User: The target is holo-[acyl-carrier-protein] synthase from Oscillospiraceae: MLRCGCDIIEIERIKKSMEDPRFLQRVFTAGERDYFTQKNSAPQTVAGVFAAKEALVKLVGTGFRGLSFTDIEVVHTPQGKPYYRLAPRAAARLGDYEQLDLSISHDTGRAMAVAVCL

The starting design is a 93-residue minibinder: QSLLEFFEKNPGALGFDILSDRMKERFKQAENVEEFADVAKFFLPEEEAEILVEAYEKKPEMSPEEALEFAKSKSKDVDDSFLYMIYKALYEQ

Predicted structure:
Amino acid sequence: MLRCGCDIIEIERIKKSMEDPRFLQRVFTAGERDYFTQKNSAPQTVAGVFAAKEALVKLVGTGFRGLSFTDIEVVHTPQGKPYYRLAPRAAARLGDYEQLDLSISHDTGRAMAVAVCL
Amino acid sequence: QSLLEFFEKNPGALGFDILSDRMKERFKQAENVEEFADVAKFFLPEEEAEILVEAYEKKPEMSPEEALEFAKSKSKDVDDSFLYMIYKALYEQ
Repeated sequence: MLRCGCDIIEIERIKKSMEDPRFLQRVFTAGERDYFTQKNSAPQTVAGVFAAKEALVKLVGTGFRGLSFTDIEVVHTPQGKPYYRLAPRAAARLGDYEQLDLSISHDTGRAMAVAVCL
Repeated sequence: QSLLEFFEKNPGALGFDILSDRMKERFKQAENVEEFADVAKFFLPEEEAEILVEAYEKKPEMSPEEALEFAKSKSKDVDDSFLYMIYKALYEQ
């Protein structure tokens, strides 16, 4: 069965949150933080990854109870395509699926992510 | 000036506005303590989540200032970022 979730966020709110390094530590994995550093910590990049985590949470709904932000990792291919890498317990809560896909986009003010599961 | 006064006069000062707002949005959907605890565990480490749940349960009996002091009494590792999230989640309109 087709399932989806999406999220949109103001980039400036992420930029302000990034002023406190504890924000990045609470929300993002070490791998994600390394990726941000490679991207010169661009606020739109961070906002897109945050929105992607939220989009997956909305897709799964109550099935993600007891999990955390860091159980959901956004990874990028060498070509820059984002995809999810889930901790085993998060993958179990998603249930059976044939495909999980992710798209991230932004403009000057907002970042958006869509998660689709088939 | 007290920590509560600082939070009230300086919204977003600790850079945790978006995280706190998203947690608060999810709390509105919680219908019982167990659902509230599930939301807290998503946003916070286990120790902090447990403290927030206790504060939520005691909220009818505590002022905002009492809730912050309650949280500080539960652990020496409680910092101002967590206290800000308590304030935003439970007391800010």

How does it sit on the target?

Advisor: None of these binders has been made or assayed; structures and outcomes alike are computed. The binder's second helix lays Phe16, Ile18 and Leu19 against a surface that includes target Ile9, Phe23, Val27 and Phe50. Binder Arg22 and Arg26, on the same helix, reach acidic residues, while Phe42 and Phe43 on the third helix meet target Phe69. The target has its own Arg22 and Arg26, paired with binder Asp79 and Glu48 respectively.

User: What happens with histidine in place of the binder's Arg22?

Advisor: It is a large predicted loss. The arginine forms salt bridges with target Asp7 and Glu54, hydrogen-bonds to the Ile8 backbone and rests against Phe50. Histidine, shorter and mostly neutral, probably cannot do the same, and the variant has no reliable placement.

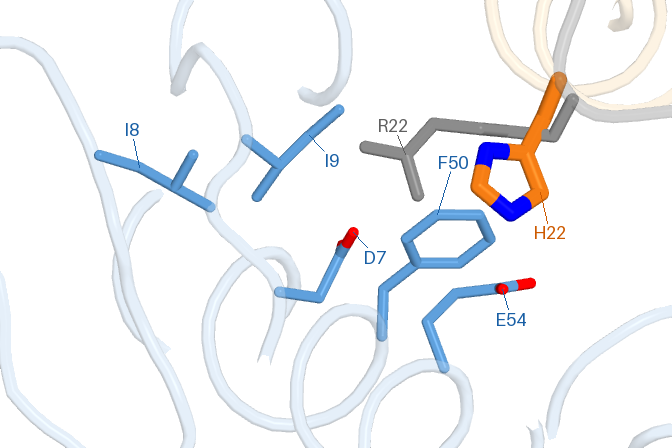
Histidine (orange) in place of binder Arg22 (gray), with target residues including Asp7 and Glu54 in blue. Only one of the repeated predictions is pictured each time, with dashes for its possible hydrogen bonds; the text follows the consensus of the predictions, so the two can differ.

User: How about tryptophan in place of Asp17, methionine in place of Phe42 and methionine in place of Ser81?

Advisor: Predicted binding is reduced. Trp17 and Met81 gain packing against target Arg13 and Arg22 respectively. Met42 keeps target Val57 and reaches Arg65, but both it and binder Leu19 lose target Phe69. The missing ring may be responsible, though this step does not isolate it.

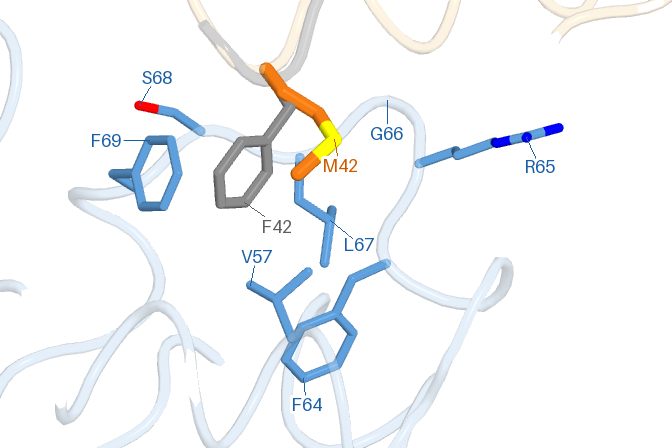
Methionine in place of Phe42, with target Val57, Arg65 and Phe69.

User: And methionine in place of Leu19, glycine in place of Arg22 and tyrosine in place of Phe82?

Advisor: This is a much poorer predicted binder, with no dependable pose. Leu19 ordinarily touches target Val27 and Phe69, while Phe82 has no steady partner. Glycine removes the arginine's salt bridges, a likely cause.

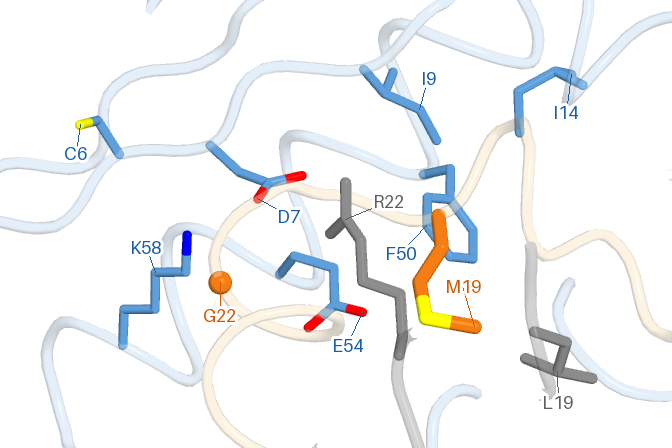
Glycine in place of Arg22 and methionine in place of Leu19, overlaid on the earlier pose near target Asp7, Phe50 and Glu54.

User: What about glutamate in place of Arg22, methionine in place of Arg26 and arginine in place of Phe42?

Advisor: Predicted binding falls sharply, and the placement is uncertain. Both positive charges facing target Glu54 disappear, one becoming negative, and a charge replaces the ring beside target Val57. Each could plausibly hurt.

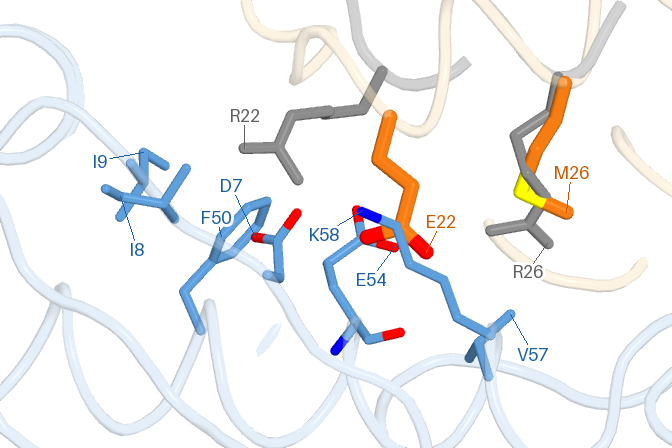
Glutamate in place of Arg22 and methionine in place of Arg26, overlaid on the earlier pose near target Asp7 and Glu54.

User: What follows from alanine in place of Arg22, asparagine in place of Glu35 and tyrosine in place of Phe43?

Advisor: A large predicted loss follows, without a trustworthy pose, so the starting design remains the parent sequence. Alanine cannot pair with the target's acids, asparagine lacks the charge that attracts target Arg65, and tyrosine adds a hydroxyl to a ring touching target Phe69. Losing the arginine may be enough.

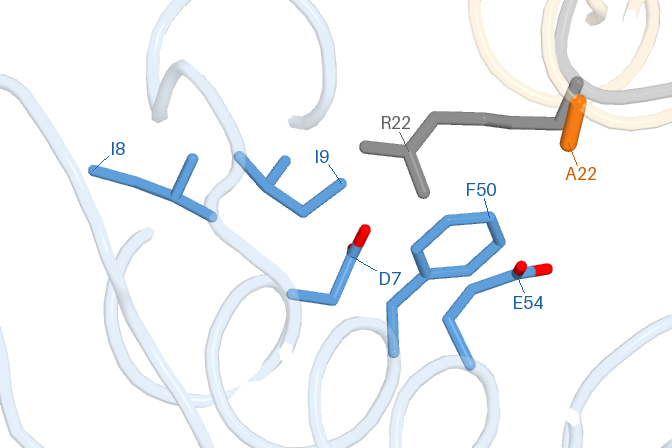
Alanine in place of Arg22, with target Asp7, Phe50 and Glu54.

User: What does phenylalanine in place of Ile18 do?

Advisor: It gives a predicted gain, and this variant becomes the parent sequence. The ring keeps isoleucine's contacts with target Ile9, Arg13 and Phe50 and adds Ile14, suggesting that it fills this largely hydrophobic patch more completely.

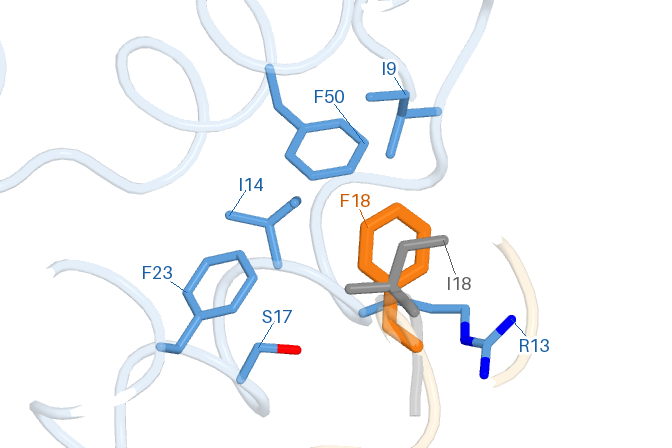
Phenylalanine in place of Ile18, with target Ile9, Arg13, Ile14 and Phe50.

User: How about alanine in place of Gly15, glycine in place of Lys41 and tyrosine in place of Phe42?

Advisor: Predicted binding is improved, and all three substitutions carry forward. Where the parent's Gly15 only brushes the target, Ala15 packs against target Ser17 and Asp20 and makes a backbone hydrogen bond to Ser17. Tyr42 retains target Val57 and Phe69, trades Leu67 for Phe64, and hydrogen-bonds to Glu54. Position 41 stays marginal. Either the added methyl or the added hydroxyl could account for the gain.

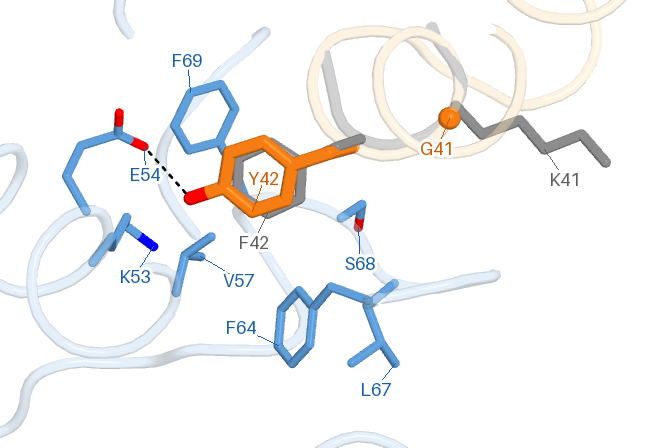
Tyrosine in place of Phe42 and glycine in place of Lys41, with target Glu54, Phe64 and Phe69.

User: And lysine in place of Arg26, proline in place of Asp80 and phenylalanine in place of Tyr91?

Advisor: That variant is inferior by the score. Lys26 keeps the salt bridge to target Glu54 and adds contact with Phe64, while position 91 has no steady partner. Proline, in the sixth helix, removes Asp80's salt bridge to target Arg22, making it the likeliest cause.

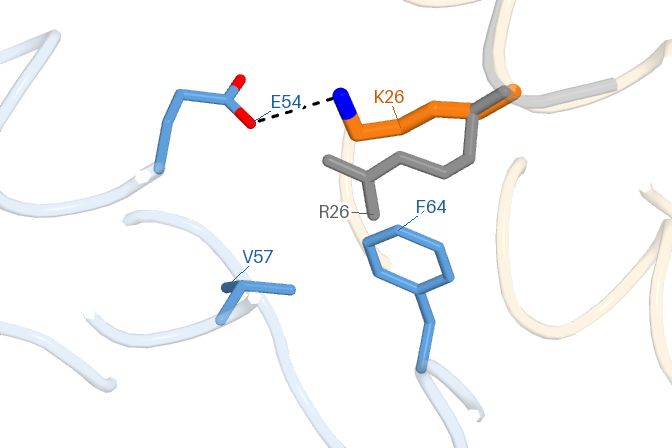
Lysine in place of binder Arg26, with target Glu54, Val57 and Phe64.

User: What about lysine in place of Arg26, valine in place of Phe36 and aspartate in place of Glu47?

Advisor: This is a better predicted binder and the new parent sequence. Lys26 again holds target Glu54 while gaining Phe64, a pairing that suits its charged tip and hydrocarbon stem. Positions 36 and 47 make no lasting target contact before or after, so lysine is the natural explanation, although they could act through the fold.

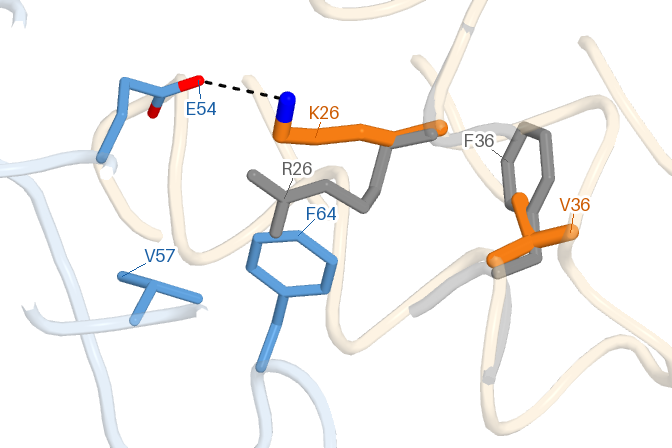
Lysine in place of Arg26 and valine in place of Phe36, with target Glu54 and Phe64.

User: What comes of phenylalanine in place of Leu44, glutamate in place of Ser73 and proline in place of Asp80?

Advisor: Predicted binding is greatly reduced. Phe44, in a loop, presses against target Arg26, which leucine only grazes, and binder Phe16 loses that residue. The salt bridges from Asp80 to target Arg22 and from Asp17 to target Arg13 also go. Position 73 stays off the interface. The bulkier ring may compound proline's effect.

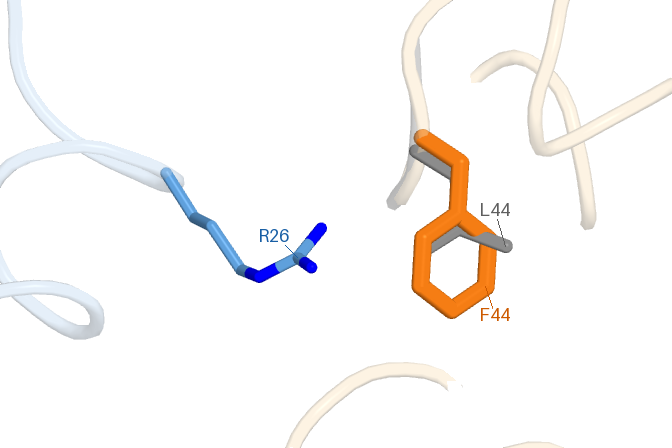
Phenylalanine in place of Leu44, with target Arg26.

User: And threonine in place of Ser63, valine in place of Ala71 and asparagine in place of Gln93?

Advisor: The step is a predicted loss. None of these positions, in loops and the fifth helix, steadily touches the target in either form, so the contacts leave it unexplained.

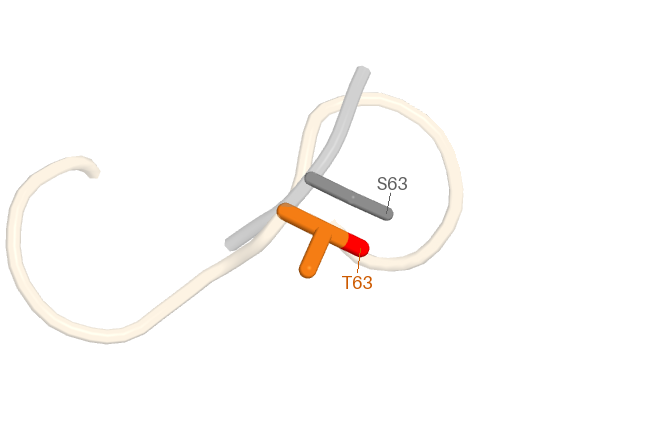
Threonine in place of Ser63, with no target residue near enough to draw.

User: How about glutamine in place of Asp38, valine in place of Tyr42 and leucine in place of Ser81?

Advisor: It is far inferior by the score. Val42 keeps target Val57 and Phe69 but loses Phe64, Leu67, Ser68 and the hydrogen bond to Glu54, so it seems too small. Gln38 exchanges target Arg65 for a hydrogen bond to the Gly61 backbone, and Leu81 replaces a hydrogen bond to target Arg26 with packing. These may contribute too.

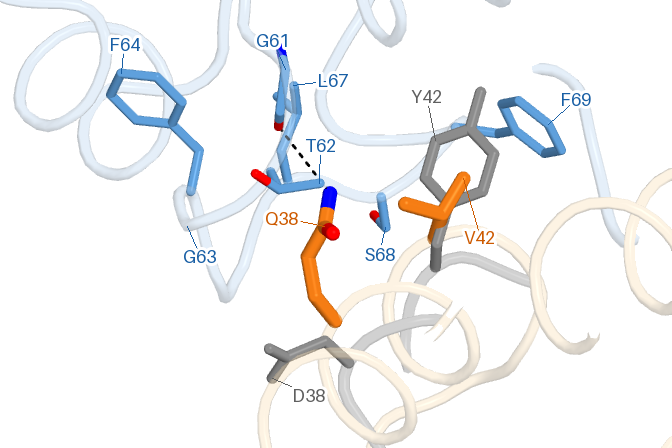
Valine in place of Tyr42 and glutamine in place of Asp38, with target Gly61, Phe64 and Phe69.

User: What about leucine in place of Phe16, asparagine in place of Arg22 and aspartate in place of Glu48?

Advisor: The predicted loss is large, and no convincing pose emerges. Neutral asparagine probably cannot replace arginine between target Asp7 and Glu54. The step also removes the ring against target Phe23 and shortens the acid paired with target Arg26.

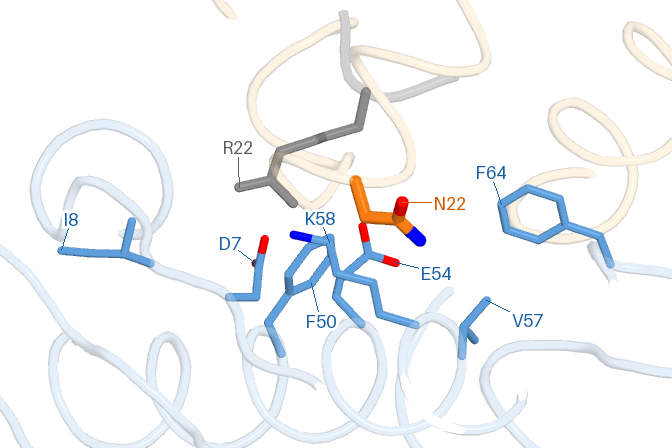
Asparagine in place of Arg22, overlaid on the earlier pose near target Asp7 and Glu54.

User: What does proline in place of Asp80 do alone?

Advisor: It makes a poorer predicted binder. The salt bridge to target Arg22 dwindles to a glancing contact, and proline may also disturb the helix. This supports its part in the earlier combinations containing it.

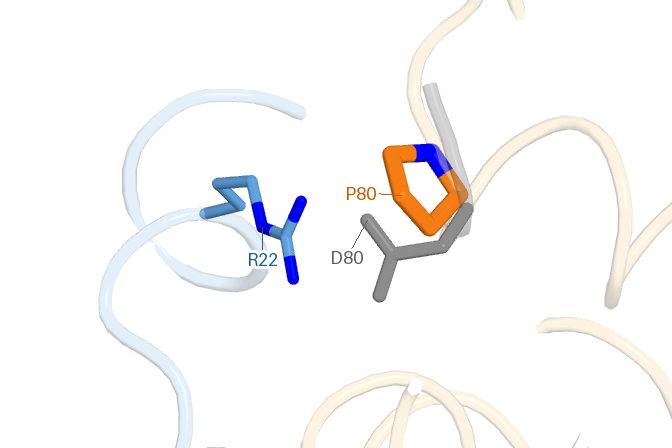
Proline in place of Asp80, with target Arg22.

User: And lysine in place of Glu50?

Advisor: Predicted binding is essentially unchanged, and the parent sequence stays. Neither side chain at this fourth-helix position steadily contacts the target, which may be why reversing the charge is tolerated.

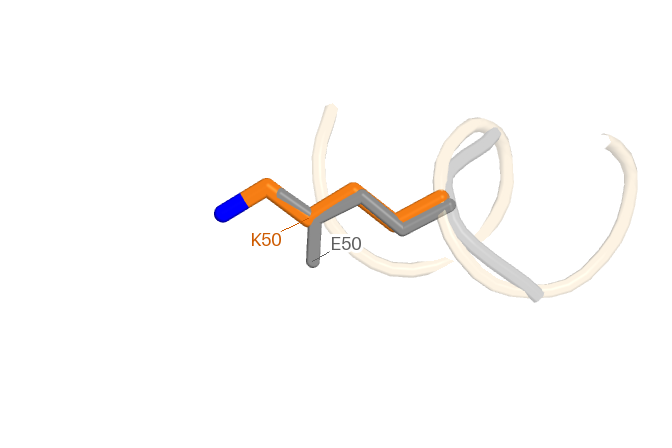
Lysine in place of Glu50, with no target residue near enough to draw.

User: What happens with tyrosine in place of Ala15, alanine in place of Phe18 and aspartate in place of Tyr42?

Advisor: Predicted binding drops steeply, leaving no reliable pose. Tyr15 may crowd target Ser17, Ala18 probably underfills the patch around target Ile14, and Asp42 would put negative charge near target Glu54 and its hydrophobic neighbours. Their effects cannot be separated.

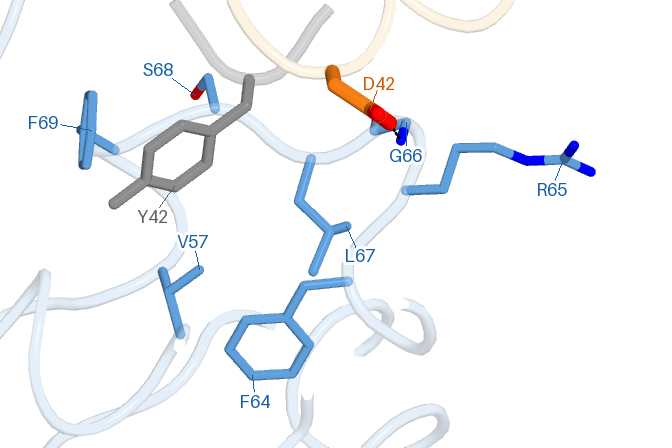
Aspartate in place of Tyr42, with target Val57, Phe64 and Phe69.

User: How about methionine in place of Phe16, tyrosine in place of Phe43 and tyrosine in place of Phe82?

Advisor: This is a much poorer predicted binder. Met16 keeps target Arg22 and Phe23 but loses Asp20 and Arg26. Tyr43 retains target Phe69 and gains a hydrogen bond to Glu54, while position 82 loses a faint touch on target Arg26. Elsewhere, binder Asp80 loses its salt bridge and Tyr42 its backbone hydrogen bond. The new bond apparently cannot offset these losses.

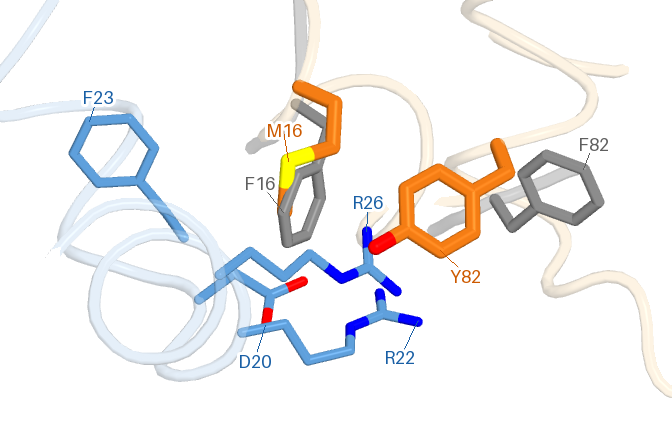
Methionine in place of Phe16 and tyrosine in place of Phe82, with target Asp20, Arg22, Phe23 and Arg26.

User: Which design comes out best overall?

Advisor: It is the current parent sequence: QSLLEFFEKNPGALAFDFLSDRMKEKFKQAENVEEVADVAGYFLPEDEAEILVEAYEKKPEMSPEEALEFAKSKSKDVDDSFLYMIYKALYEQ

It carries Ala15, Phe18, Lys26, Val36, Gly41, Tyr42 and Asp47, and is a far better predicted binder than the start, with a confidently modelled interface.

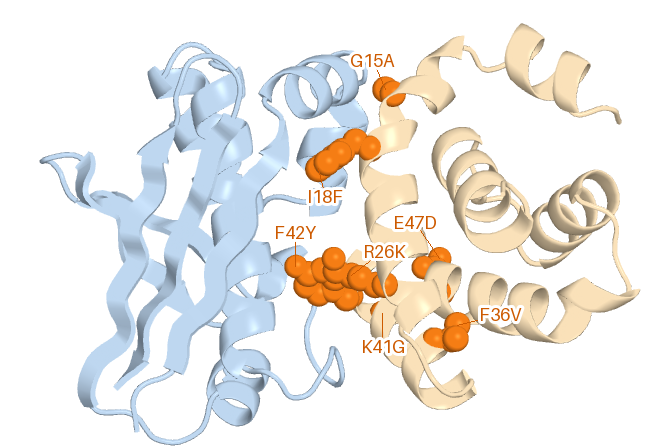
The final complex, with the target pale blue, the binder pale orange and the substituted side chains as orange spheres.

User: What does this target want from a binder?

Advisor: The predictions favor arginine at binder position 22, bridging target Asp7 and Glu54; every variant lacking it suffers a large predicted loss. They favor hydrophobic packing along the same helix, with phenylalanine over isoleucine at 18, alongside Phe16 and Leu19. With less certainty, because the substitutions come in groups, they favor a small alanine at 15, lysine at 26 and tyrosine at 42, the last two combining packing against target Phe64 with a polar link to Glu54.

Around this core, binder Asp17, Asp21, Glu48, Asp79 and Asp80 meet the target's arginines, although only Asp80 is changed on its own. The predictions argue against proline there, against replacing binder Arg22, and against combinations that strip the aromatic rings from positions 16, 18 or 42.